# Interface substitutions in a minibinder against a dinitrogenase iron-molybdenum cofactor protein

The starting design is a 68-residue minibinder that lays its second and third helices against a dinitrogenase iron-molybdenum cofactor protein from Actinomycetaceae. All structures and binding outcomes described here are computed, not measured.

Target sequence: MKLAIPVTPDGAVDHRWGRAHNVAVVDIADDDTVSSWDVHEVSWDELHDSGTHGAHHARIVRWLRENAVEAVIVNHCGQGMVNTMQKMGLLIVWDADGDAAVCVDAAVPRIREALQGDVAAG

Starting binder sequence: SPNYTDEERERIMRGLLRAAREKFPDDEESRQFLREVFEDYKAGRISAEKAFERMALLFEVFLLALMQ

Predicted starting complex, target first:
């Protein structure tokens, strides 16, 4: 499964989702191990102010789809972006802080349970 | 499909704005995002092709959320 987490150059969680400079696409294997950690220089901090909120939302939505992201791990996120990501059916893991790899490892069991619950209910 | 002319793209974008008013009457935020992308096109900030892609993507996301 594929997760997205905004990261600083030091490998910490970037507290800003919609204005992050780098976002990691993390692939989680069936055994819950990290099989890839691919940092994308999305430059949303620079692009956020270059146009309308609608344009920036569309930019983020396209990126999430292109990378087949199923869950995002964030500290905080603006309400408009929360609403949009929920409309996409994405799982949002809140209050991530500190080492991004540690935050991913802590989130995996919760994400697996939520996604398995959706399959079992369906 | 990517084979539309710019005139066809604009016609469809205007249609998406109309459909958004009918399908999302209580979701002003979603309608505002669509209008903003269309205004970027009208102001010449983006091409008809780019605006169409953005609006079609957003509209699809908003429509599918209603069908849950």
């Amino acid at each position: 499964m594929k997760l997205a987490i905004p990261v600083t150059p030091d490998g910490a969680v970037d507290h800003r989702w919609g204005r992050a400079h780098n976002v990691a696409v993390v692939d989680i294997a069936d055994d819950d191990t990290v099989s890839s950690w691919d940092v994308h220089e999305v430059s949303w901090d620079e692009l956020h102010d270059s146009g309308t909120h609608g344009a920036h939302h569309a930019r983020i939505v396209r990126w999430l789809r292109e990378n087949a992201v199923e869950a995002v791990i964030v500290n905080h996120c603006g309400q408009g972006m929360v609403n949009t990501m929920q409309k996409m059916g994405l799982l949002i893991v809140w209050d991530a802080d500190g080492d991004a790899a540690v935050c991913v490892d802590a989130a995996v069991p919760r994400i697996r349970e939520a996604l398995q619950g959706d399959v079992a209910a369906g | 499909s990517p084979n539309y002319t710019d005139e066809e793209r604009e016609r469809i974008m205007r249609g998406l704005l109309r459909a958004a008013r009918e399908k999302f009457p209580d979701d002003e935020e979603s309608r505002q995002f669509l209008r903003e992308v269309f205004e970027d096109y009208k102001a010449g900030r983006i091409s008809a092709e780019k605006a169409f892609e953005r609006m079609a993507l957003l509209f699809e996301v908003f429509l599918l959320a209603l069908m849950q």

Binder helix 2 runs past the target's loop residue T52 and the start of the following helix, around G54. Helix 3 lies further along that target helix, near R59, R62 and R65, and reaches K87 and M88 on another. Each trial modifies the running best, initially this design.

## Trial 1: F33K

F33K replaces a helix 2 phenylalanine that rests against target H53, G54 and H57. The variant ranks far lower, and no reliable binding pose emerges. The ring probably covers the flat surface around the glycine in a way that a flexible, charged lysine cannot.

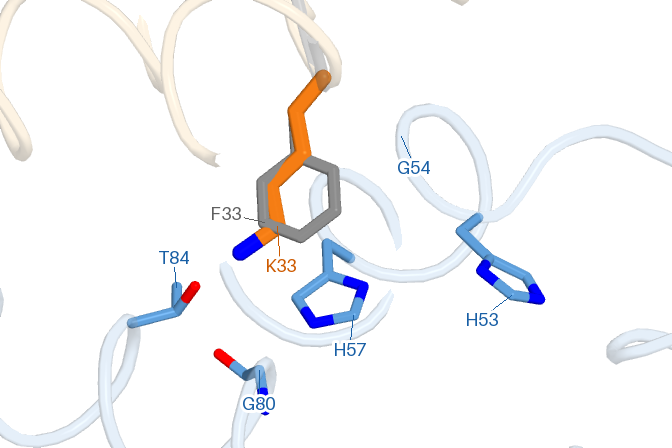
F33K overlaid on the earlier pose near target H53, G54 and H57, with the old side chain gray, the new one orange and target residues blue. These views use one predicted model apiece and draw its polar contacts as dashes; the description keeps to bonds found in a majority of the models.

## Trial 2: A65W

A65W greatly enlarges a helix 3 residue that touches target K87. Computed binding goes down, and the binder's placement becomes uncertain. An indole may be too bulky for a site that accommodates a methyl group.

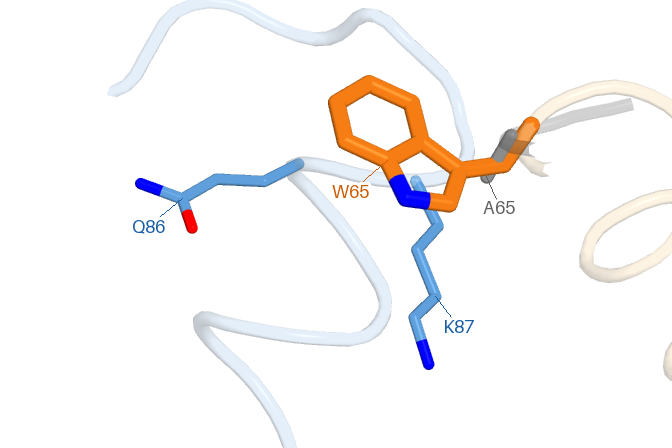
A65W beside target Q86 and K87.

## Trial 3: V37E/L57Y

Binder V37 on helix 2 contacts target G54, while L57 on helix 3 lies against target V61, R62 and R65. Together, V37E/L57Y bring a large predicted loss, with no dependable model of the complex. Burying a carboxylate or crowding in a tyrosine could each be responsible, and the trial cannot separate them.

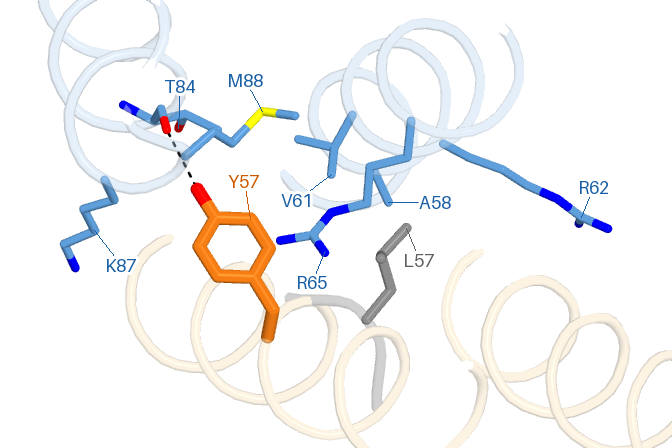
L57Y among target residues including V61, R62 and R65.

## Trial 4: F62E

F62E puts an acid on helix 3 where a phenylalanine leans on target K87. The variant is predicted to bind far worse and has no well-defined pose. Although glutamate could in principle pair with lysine, nonpolar contact with the lysine's hydrocarbon stem seems to matter more here.

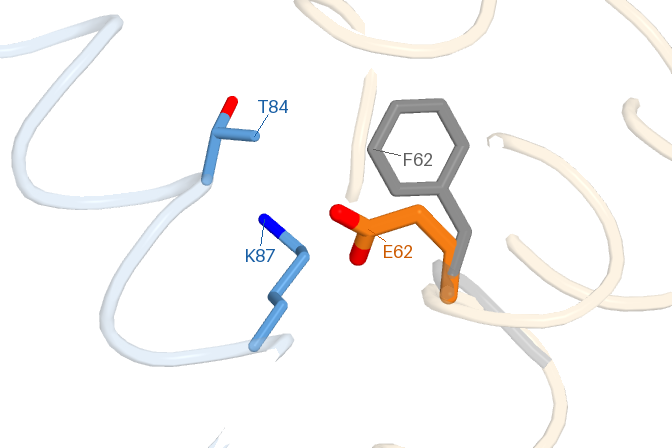
F62E overlaid on the earlier pose, with target T84 and K87.

## Trial 5: F62D

F62D replaces the same ring beside target K87 with a shorter acid. Computed binding falls sharply, again without a trustworthy pose. The similar result for both acids suggests that the difficulty is lost packing or added charge, rather than reach.

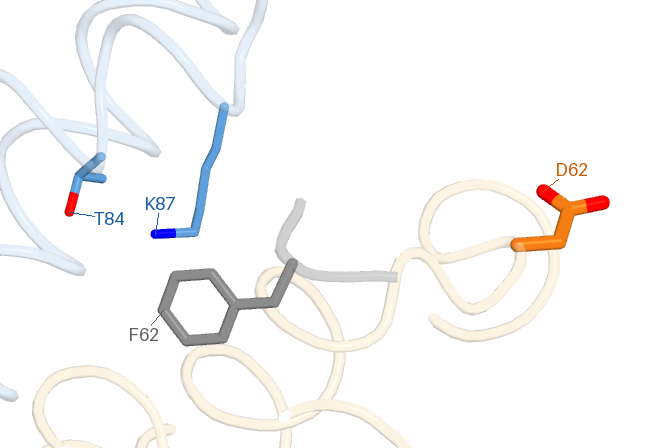
F62D superimposed on the earlier pose, near target T84 and K87.

## Trial 6: E53M

E53M exchanges a helix 3 glutamate, salt-bridged to target R62, for a neutral methionine. The design ranks lower and cannot be placed with confidence. Losing a charge partner for this arginine-rich surface is the likely cost.

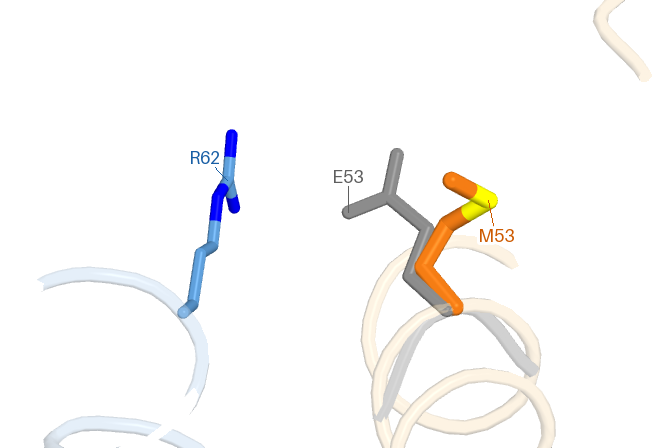
E53M next to target R62.

## Trial 7: S30Y/E36K

S30Y/E36K alters two helix 2 residues: S30 only grazes target K87, whereas E36 contacts target T52 and hydrogen-bonds to the G54 backbone. The pair is predicted to diminish binding greatly, leaving the pose unresolved. Lysine cannot accept a hydrogen bond as glutamate does, but the tyrosine's bulk may also contribute.

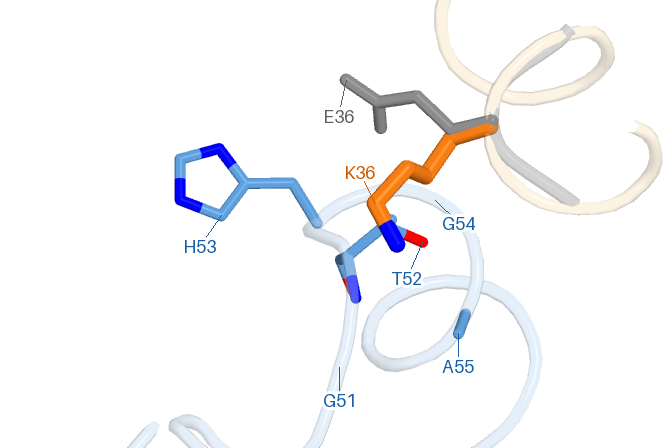
E36K overlaid on the earlier pose, beside target G51 through A55.

## Trial 8: L58A

L58A trims a helix 3 leucine that sits against the target's A58. The predicted loss is large, and no convincing bound arrangement remains. With so small a partner on the target, the binder probably has to supply the volume between the helices.

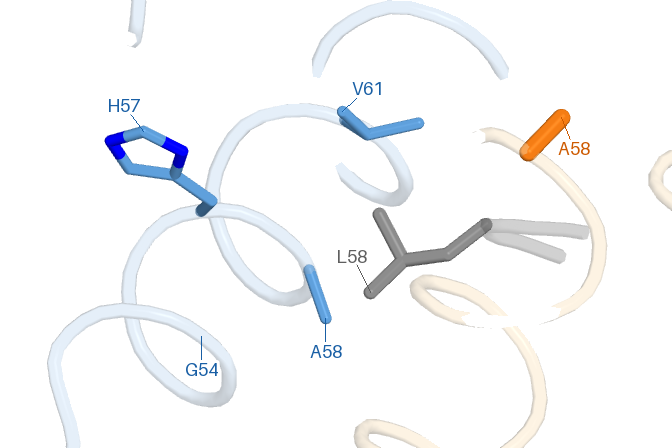
L58A facing target G54, H57, A58 and V61.

## Trial 9: F62W

F62W gives the binder a larger aromatic where phenylalanine meets target K87. It ranks lower, though less severely than the acids, and its pose is uncertain. Aromatic character may preserve some packing, with phenylalanine the better fit. The starting design is still the running best.

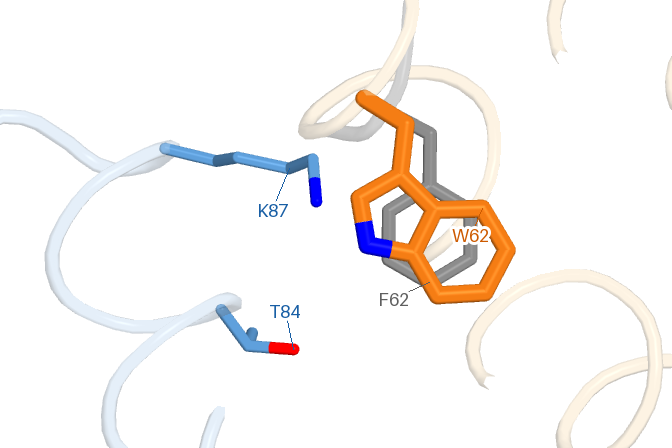
F62W alongside target T84 and K87.

## Trial 10: E36D/V37I

E36D/V37I shortens the helix 2 acid that engages target T52 and G54, and enlarges the neighbouring valine that touches G54. Computed binding goes up, making this the running best.

Binder D36 keeps the hydrogen bond to the G54 backbone and now nestles against both T52 and G54. I37 retains its G54 contact, and binder L58 gains one with target V61. The surfaces may fit more closely, although neither substitution can be credited alone.

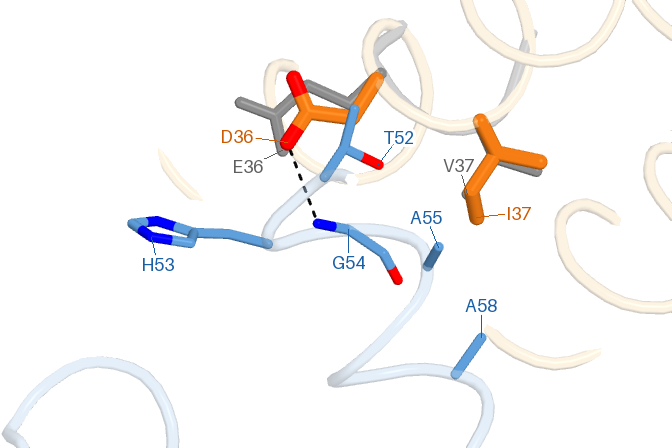
E36D/V37I against target T52, H53, G54, A55 and A58.

## Trial 11: R54L

R54L replaces a helix 3 arginine that touches target A58 and lies near the likewise positive R59. It is predicted to boost binding and is carried forward.

The leucine contacts target A58 and R62. On helix 2, D36 and D40 each gain a backbone-mediated hydrogen bond with target T52, I37 reaches target A55, and F33 loses its contact with target H53. Removing repulsion while keeping nonpolar packing plausibly lets the binder settle more favourably.

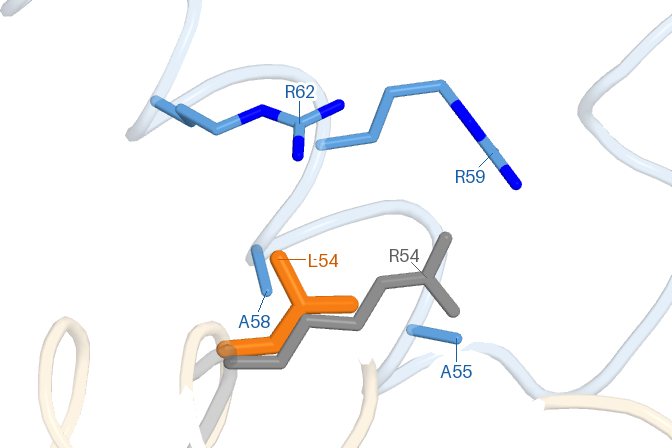
R54L with target A55, A58, R59 and R62.

## Trial 12: D27Y

D27Y places an aromatic ring in a binder loop where aspartate forms a salt bridge with target K87. The variant ranks far below the running best. Tyrosine still touches K87, but this evidently does not make up for the charge pair, suggesting that the position's role is to meet the lysine's ammonium group.

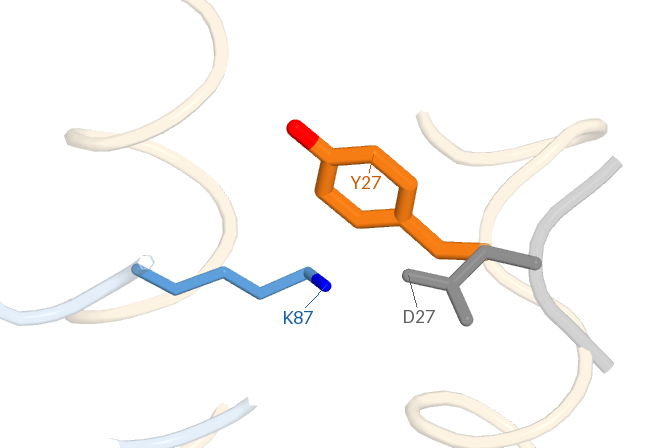
D27Y beside target K87.

## Trial 13: A65D

A65D introduces an acid at the helix 3 alanine adjoining target K87. The result is a predicted loss. Aspartate contacts the lysine without forming a salt bridge, so it may shed water for little return. Taken with A65W, this points to a preference for a small, neutral residue.

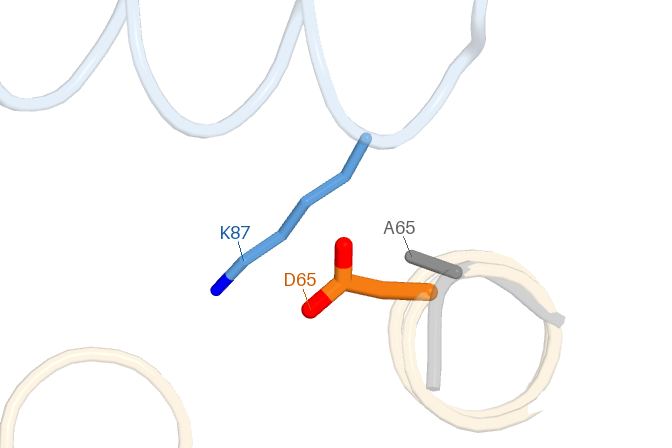
A65D next to target K87.

## Trial 14: K50E

K50E reverses the charge of a helix 3 lysine lying close to target R62. The variant is predicted to bind better and becomes the running best. E50 forms salt bridges with both R59 and R62 of the target, and binder L54 now also touches R59. Converting repulsion into attraction is the likely explanation.

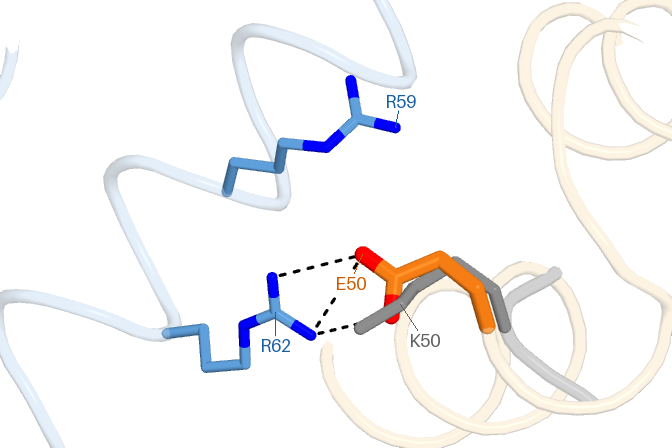
K50E facing target R59 and R62.

## Trial 15: D40L

D40L replaces a helix 2 aspartate that hydrogen-bonds to both the side chain and backbone of target T52. Computed binding goes down. Leucine maintains contact with T52 but cannot make those bonds, and binder D36 also loses its hydrogen bond to that residue. This loop appears to need a polar partner.

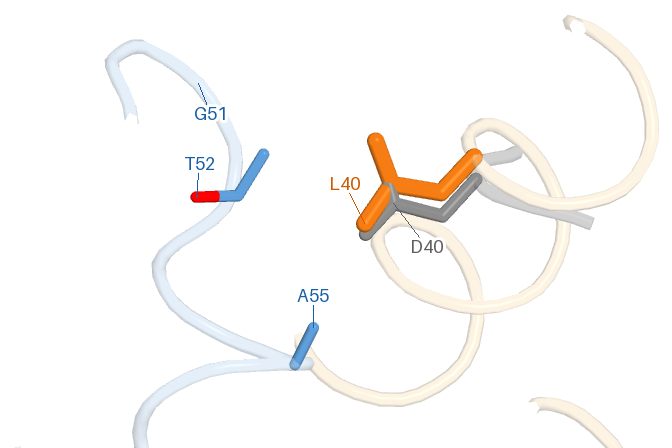
D40L near target G51, T52 and A55.

## Trial 16: E60R

E60R reverses the charge of a helix 3 glutamate paired with target R65. Predicted binding is essentially unchanged, and the running best keeps E60. The arginine makes no consistent target contact. It may turn toward solvent, and the lost salt bridge may have contributed little.

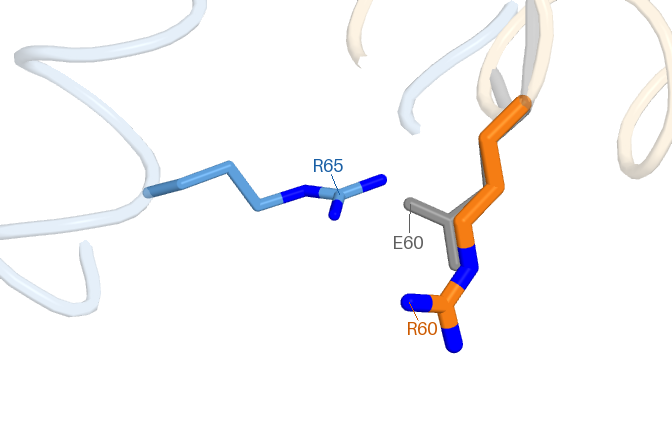
E60R with target R65.

## The final design and the target's preferences

The best design overall carries E36D/V37I/K50E/R54L. It ranks far higher than the start and has a confidently predicted interface.

Final binder sequence: SPNYTDEERERIMRGLLRAAREKFPDDEESRQFLRDIFEDYKAGRISAEEAFELMALLFEVFLLALMQ

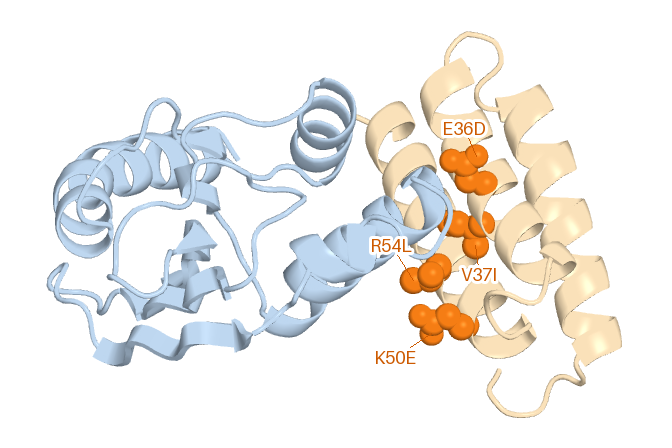
The final complex, with the target pale blue, the binder pale orange and the side chains that differ from the start as orange spheres.

The predictions favor a closely fitted nonpolar centre. Binder F33 and I37 cover target G54, while L54 and L58 meet target A58. Along the same face, binder L57 and V61 add packing, though neither is tested alone. Beside target K87, phenylalanine at binder position 62 and alanine at 65 outrank every alternative tried.

Around this centre, the predictions favor acids with specific partners: binder D36 and D40 for hydrogen bonds around target T52 and G54, E50 and E53 for the target's R59 and R62 patch, and D27 for target K87. Binder position 60 appears more tolerant.

The features to avoid are positive charge facing target R59 and R62, charge in place of the interface phenylalanines, too little volume at binder position 58, and extra bulk at 62 or 65. Proximity to a positive residue is not by itself a reason to add an acid: around target K87, the predictions favor one at binder position 27, but nonpolar side chains at 62 and 65.